# Tuning a minibinder against a bacterial monooxygenase family protein

The target is an antibiotic biosynthesis monooxygenase family protein from Pseudomonadota.

Target sequence: MREGAGITELAFLRVRDSHGPAFEAAFAGAAGLVKRAEGHLGHRLVRALDHADLYLLEVHWRDLAAHVEVFEASEAHAVLMETLEPFLVDEPHVIHVPAHPGMDLPRQQPRRGAA

Starting binder, 94 residues: MSEEERKERREREFWRQYEELKRQLRRMWENPDEYKEKLKEYREKSPLVDEQLEVMERFKNATDEEERRRLRREMRRLQYAIVRDVVRYRLRNQ

A model of the two together, with the target as the first chain:
Amino acid sequence: MREGAGITELAFLRVRDSHGPAFEAAFAGAAGLVKRAEGHLGHRLVRALDHADLYLLEVHWRDLAAHVEVFEASEAHAVLMETLEPFLVDEPHVIHVPAHPGMDLPRQQPRRGAA
Amino acid sequence: MSEEERKERREREFWRQYEELKRQLRRMWENPDEYKEKLKEYREKSPLVDEQLEVMERFKNATDEEERRRLRREMRRLQYAIVRDVVRYRLRNQ
Repeated sequence: MREGAGITELAFLRVRDSHGPAFEAAFAGAAGLVKRAEGHLGHRLVRALDHADLYLLEVHWRDLAAHVEVFEASEAHAVLMETLEPFLVDEPHVIHVPAHPGMDLPRQQPRRGAA
Repeated sequence: MSEEERKERREREFWRQYEELKRQLRRMWENPDEYKEKLKEYREKSPLVDEQLEVMERFKNATDEEERRRLRREMRRLQYAIVRDVVRYRLRNQ
């Protein structure tokens, strides 16, 4: 297990038709459960621009263990999922990516003609 | 294949199997007899299986709404832990 390598959880949440505002309010009320989790480094919930019933929950974790061994085993996670479950069409689809994605930032090359 | 590539491949396989098994087992909650039989297959892979079977029996018999919610939360916690145990077992030096 590589300790100290940050990870980002990307949870795709499909919300029942017409339930978006209620889902957002429910998450806002429960967000402290994620925010106070050990190893939590940040999160955001956003609605997809081109899919009205799709949300992306990004959660940044210190490492894999903080997410899958500690948080997902916790009462806080169980309460979070209990809160969100009535709004969801199906179980969240989750993928994990490195906290520091590849070099797609433009600052590695001097900008010609910009300065 | 380099050593680093092998480690990355094993990590991706863990994440993939972990997420897939979580969804698979959660959907089986709709069929409790099928779910219980699947859990019994995992007894040697997770010490939590028998606890989950006990919680499921308590949930089946509970009539109080708050107790049922608490037991359902416990079932979810245990299921995630069992999934971690099972996938870890599967990927350990096979």

The site is largely helical. It mixes acidic target residues (E69, E72, E75, E82, E85 and, in a loop, D90 and E91) with nonpolar ones (L64, V68, A78, V79, M81). The binder faces it with helix 1, the following loop and helix 4.

Every structure and effect described here comes from comparing computer predictions, not from measurement. Each mutant is compared with the parent sequence, meaning the best design so far.

## 1. Positions 18 and 26

Q: What does Y18->R + R26->L do to the starting binder?

A: Predicted affinity is about the same, so the parent sequence stays. In helix 1, R18 replaces tyrosine's hydrogen bond to target E72 with a salt bridge and still lies against target V68. In the loop, L26 gives up salt bridges to target E85 and E91. Gain and loss may cancel.

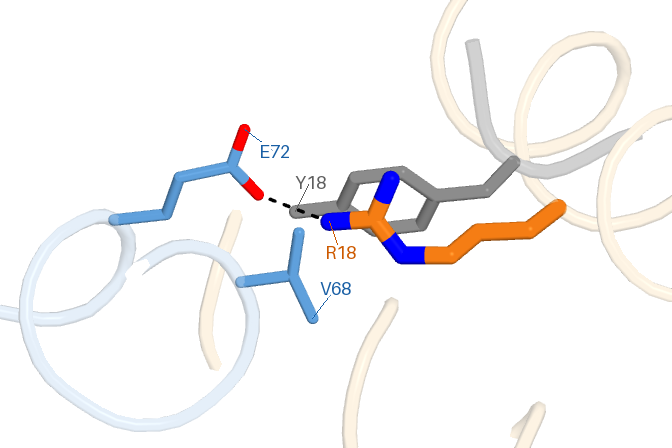
Y18->R beside target V68 and E72, with the old side chain gray, the new one orange and target residues blue. In every panel, a dashed line is a polar contact in that particular model; a bond that most other predictions lack is treated as absent in the text.

## 2. Position 92

Q: How does R92->A, in helix 4, fare?

A: The prediction hardly moves, and the edit is not kept. Neither side chain holds a lasting contact with the target, which suggests that an arginine outside the interface adds little.

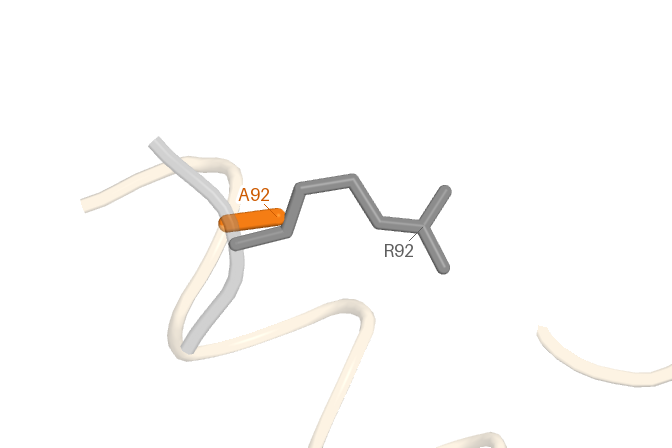
R92->A, with no target residue near enough to draw.

## 3. Position 19

Q: What follows from E19->L in helix 1?

A: The mutant comes out far behind in the prediction, and the model cannot place it reliably. Binder E19 rests on target V94 and H96, close to the like charge of target E72. Leucine would remove that repulsion, so the contacts do not explain the loss.

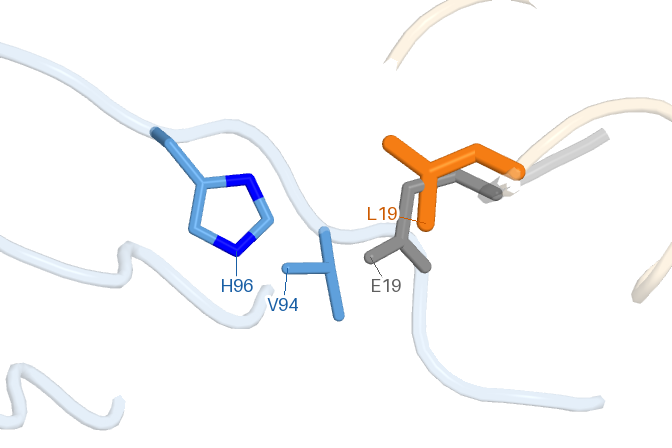
E19->L, overlaid on the parent's pose, with target V94 and H96.

## 4. Position 14

Q: And F14->I, also in helix 1?

A: This edit is expected to help, and the mutant becomes the parent sequence. Phenylalanine has no stable target contact, whereas isoleucine grazes target L64. Binder E19 also leaves target E72, V94 and H96. The compact, branched side chain may let the helix settle better beside a nonpolar patch.

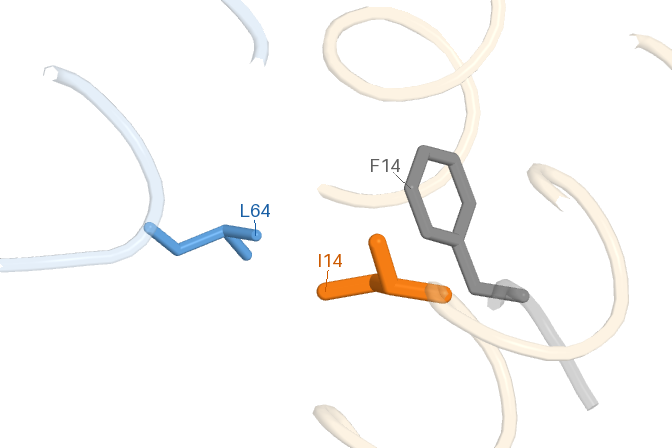
F14->I next to target L64.

## 5. Positions 84 and 88

Q: What happens with R84->K + R88->Q in helix 4?

A: Predicted affinity is much lower, and both edits are dropped. K84 lies against target E69 as the arginine does, but neutral Q88 only brushes that glutamate, losing a salt bridge. The missing charge pair may matter, though either edit could be responsible.

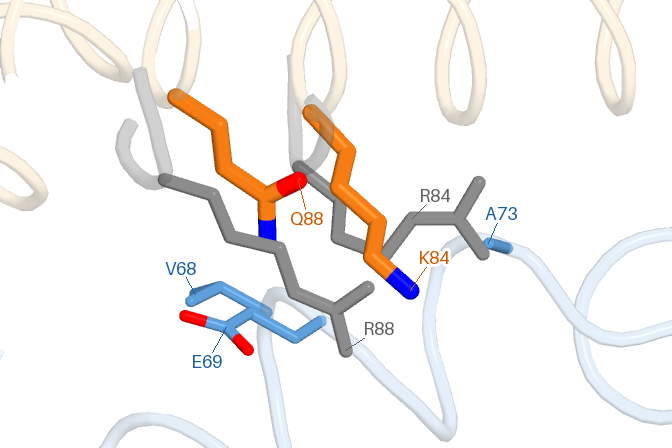
R84->K + R88->Q with target V68, E69 and A73.

## 6. Positions 76 and 88

Q: How does R76->H + R88->K, in the same helix, compare?

A: It comes out behind in the prediction. Binder R76 packs against target M81 and pairs with target E85 and E91, while the shorter histidine keeps none of these contacts. K88 stays positive but loses the salt bridge to target E69, perhaps for lack of arginine's reach.

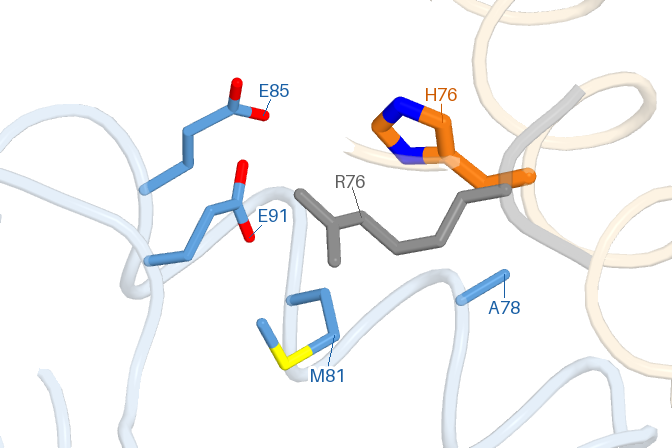
R76->H with target A78, M81, E85 and E91.

## 7. Positions 14 and 24

Q: What is the effect of I14->F + Q24->E in helix 1?

A: The pair is expected to hurt, so I14 stays. Phenylalanine loses the light touch on target L64, and binder E19 returns to the vicinity of target E72. Position 24 has no regular target contact either way. Since this undoes the edit of mutant 4, position 14 is the likelier cause.

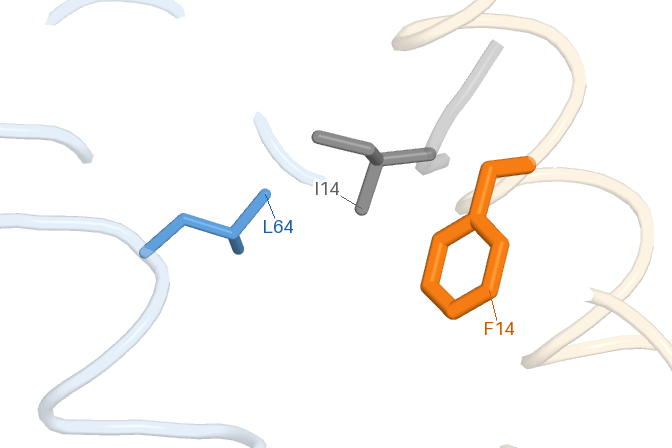
I14->F next to target L64.

## 8. Positions 44 and 73

Q: Where does E44->G + R73->I leave the design?

A: It comes out ahead in the prediction, and both edits enter the parent sequence. Position 44 is in a loop and does not engage the target. In helix 4, I73 gives up arginine's salt bridges to target E75 and E82 but keeps the packing on target A78, V79 and E82. Binder R72 now pairs with target E82, and binder R76 gains target A78.

Isoleucine plausibly suits the small nonpolar patch while a neighbor supplies the charge, although a contribution from G44 cannot be excluded.

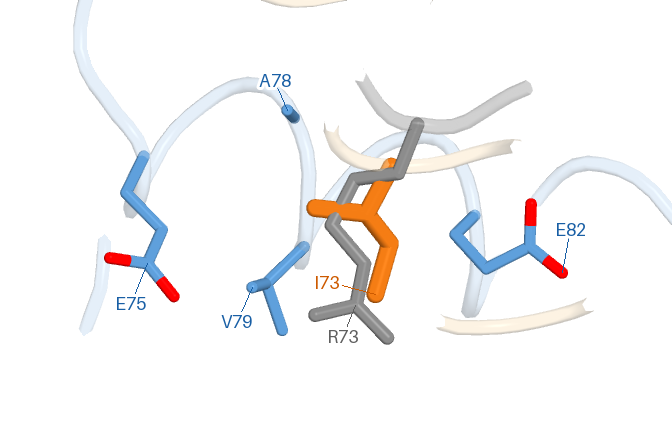
R73->I with target E75, A78, V79 and E82.

## 9. Positions 73 and 76

Q: What does I73->R + R76->Y bring?

A: A far lower predicted affinity, so neither edit is kept. The binder shifts on the target. R73 regains a salt bridge to target E82 but no longer covers target A78, and binder R72 switches from target E82 to E85. Y76 keeps the packing on target A78 and M81, trading a salt bridge to target E91 for a hydrogen bond to target E85. Losing I73 may be costly, but this mutant cannot separate the edits.

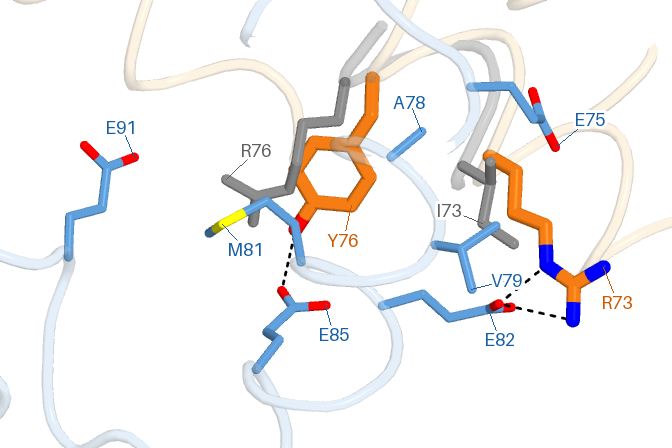
I73->R + R76->Y with target E75, A78, V79, M81, E82, E85 and E91.

## 10. Positions 76 and 88

Q: How about R76->Y + R88->L?

A: The mutant is level with the parent sequence in the prediction and does not replace it. Y76 spreads across target A78, M81, E82 and E85, and binder R69 gains a salt bridge to target E82. L88 rests on target E69 without pairing charges. The new contacts may offset the lost salt bridges to target E69 and E91.

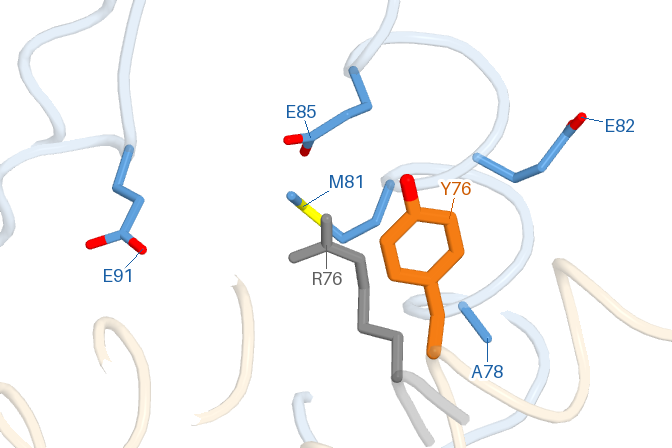
R76->Y with target A78, M81, E82, E85 and E91.

## 11. Positions 72 and 77

Q: What comes of R72->M + R77->A in helix 4?

A: These edits are expected to hurt badly and are discarded. M72 still touches target E82 but cannot form a salt bridge. Binder R77 lies along target S74 and E75, whereas alanine only skims target A73, S74 and A78. Removing two positive charges from this acidic surface probably contributes.

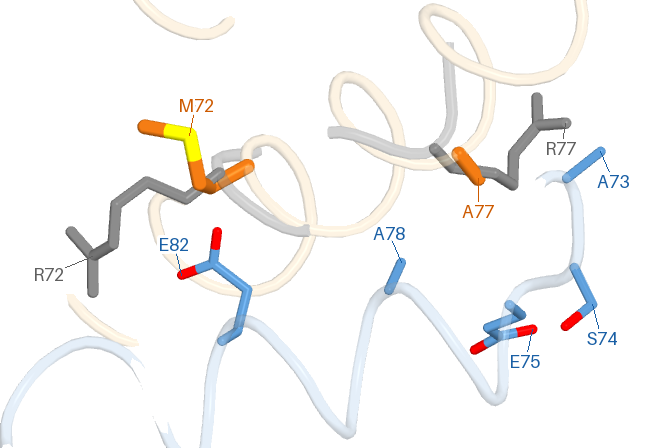
R72->M + R77->A with target A73, S74, E75, A78 and E82.

## 12. Positions 76 and 84

Q: How does R76->Y + R84->K perform?

A: Predicted affinity is lower, and the parent sequence is unchanged. Y76 makes the same contacts as in mutant 10. K84 keeps target E69 but loses target A73, which the arginine now touches. Lysine here also appears in mutant 5, which casts suspicion on it without isolating it.

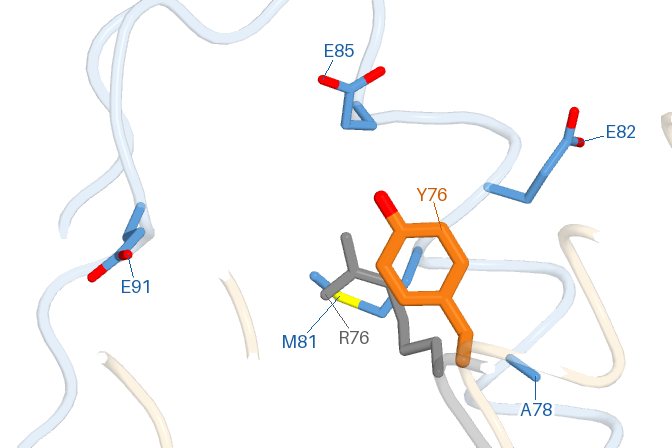
R76->Y against target A78, M81, E82, E85 and E91.

## 13. Positions 22 and 76

Q: What is the result of K22->E + R76->E?

A: The mutant falls far behind in the prediction, with no dependable binding position. In the parent sequence, K22 in helix 1 grazes target E91 and P92, and R76 pairs with target E91. Both edits turn a positive charge negative near acidic residues, so repulsion is a likely cause.

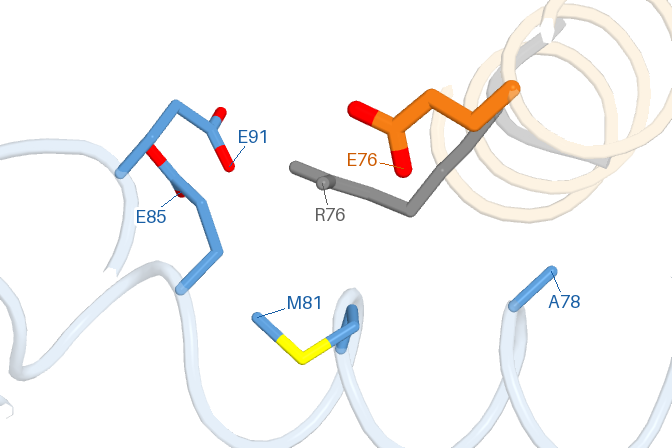
R76->E, overlaid on the parent's pose, with target A78, M81, E85 and E91.

## 14. Positions 26 and 76

Q: And R26->I + R76->E?

A: Predicted affinity is again far lower, and the placement is uncertain. Isoleucine cannot keep the salt bridge that binder R26 now makes with target D90. The edit shared with mutant 13 is R76->E, suggesting that an acid fits poorly so near target E85 and E91.

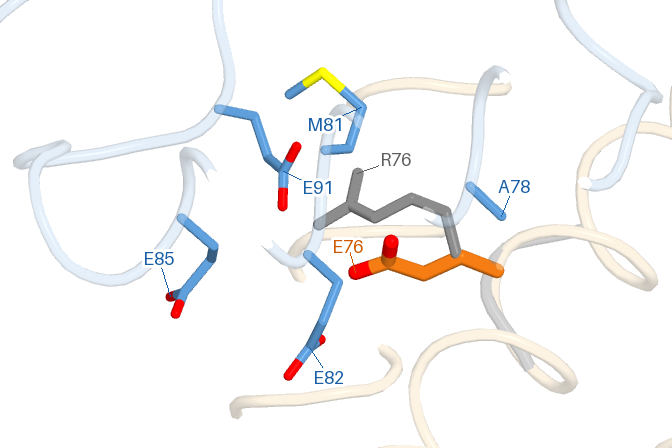
R76->E, laid onto the parent's pose, with target A78, M81, E82, E85 and E91.

## 15. Position 10

Q: What does R10->K do in helix 1?

A: It makes no real difference in the prediction and is not adopted. The charge is preserved, and neither side chain stays in contact with the target.

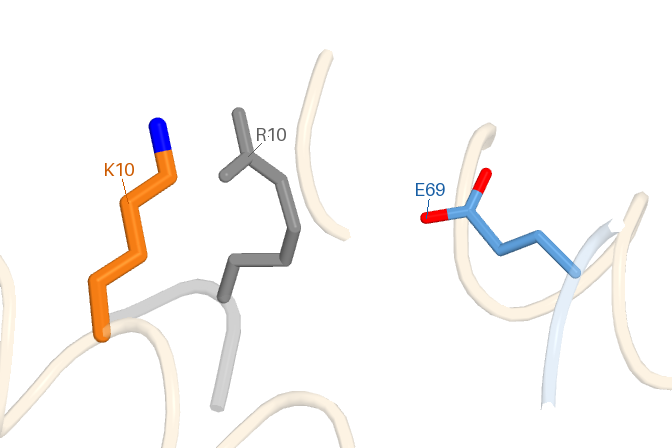
R10->K with target E69.

## 16. Positions 14 and 84

Q: How does I14->V + R84->Y turn out?

A: It is expected to hurt, so both positions stay as they are. In this parent sequence I14 packs against target L64 and V68, and valine, one carbon smaller, loses both. Y84 touches target V68 and hydrogen-bonds to target E69, but gives up target A73 and the positive charge. Either loss could account for the result.

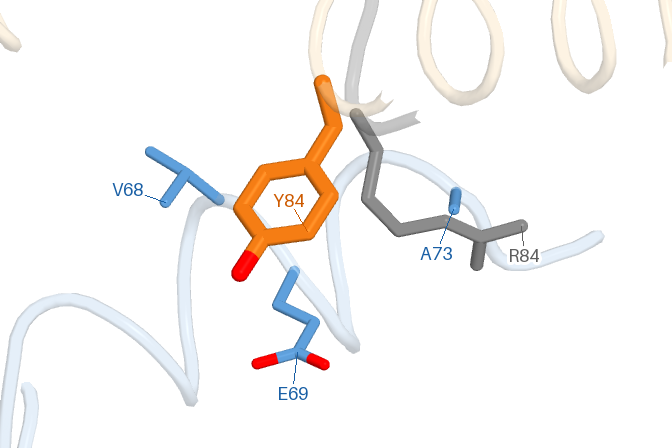
R84->Y with target V68, E69 and A73.

## 17. Positions 15 and 76

Q: What happens with W15->A + R76->Y?

A: The mutant comes out ahead in the prediction and becomes the parent sequence. W15, in helix 1, has no lasting target contact by this stage, and alanine just reaches target L64. Y76 again covers target A78, M81, E82 and E85.

The binder shifts, so that its R27 pairs with target D90 and makes a backbone hydrogen bond to target E91, while its W29 meets target E85. Binder Y18 loses its hydrogen bond to target E72, and binder R77 leaves target S74 and E75. Removing the bulky tryptophan may permit this rearrangement, but neither edit is tested alone.

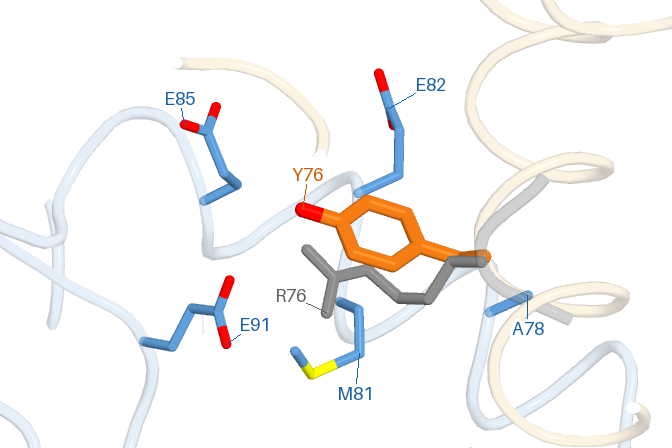
R76->Y beside target A78, M81, E82, E85 and E91.

## What this target wants

Mutant 17 is the best design overall, carrying F14->I + W15->A + E44->G + R73->I + R76->Y. Its predicted affinity is far higher than that of the starting binder, and its interface is modelled with confidence.

Final sequence: MSEEERKERREREIARQYEELKRQLRRMWENPDEYKEKLKEYRGKSPLVDEQLEVMERFKNATDEEERRRLRIEMYRLQYAIVRDVVRYRLRNQ

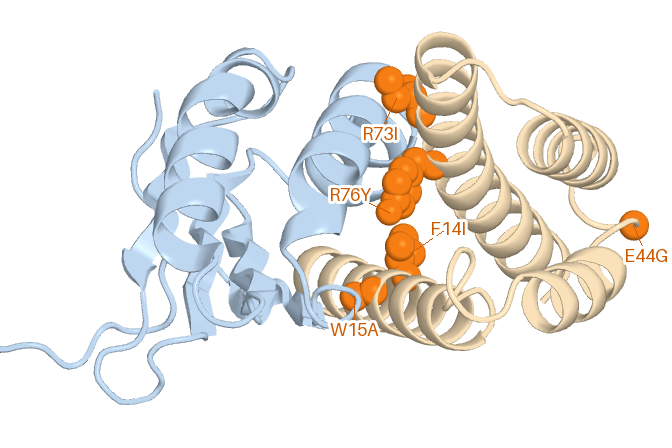
The final complex, with the target pale blue, the binder pale orange and side chains that differ from the start as orange spheres.

The predictions favor nonpolar and aromatic packing bordered by positive charges. On binder helix 4, I73 covers target A78 and V79, Y76 lies over target M81, and Y80 meets target E72 and H77. On helix 1, I14 fits against target L64 and Y18 against target V68. Isoleucine at 14 has the clearest support, while tyrosine at 76 comes out ahead only alongside alanine at 15.

Around this core, binder R69 and R72 pair with target E82, binder R88 with target E69, binder K22 with target E72, and binder R27 with target D90. Binder R84 packs against target E69 and A73.

The predictions disfavor leucine at binder position 19 and phenylalanine at 14. On the evidence of paired edits, they also argue against an acid at 76, replacing R84, and removing R72 and R77 together.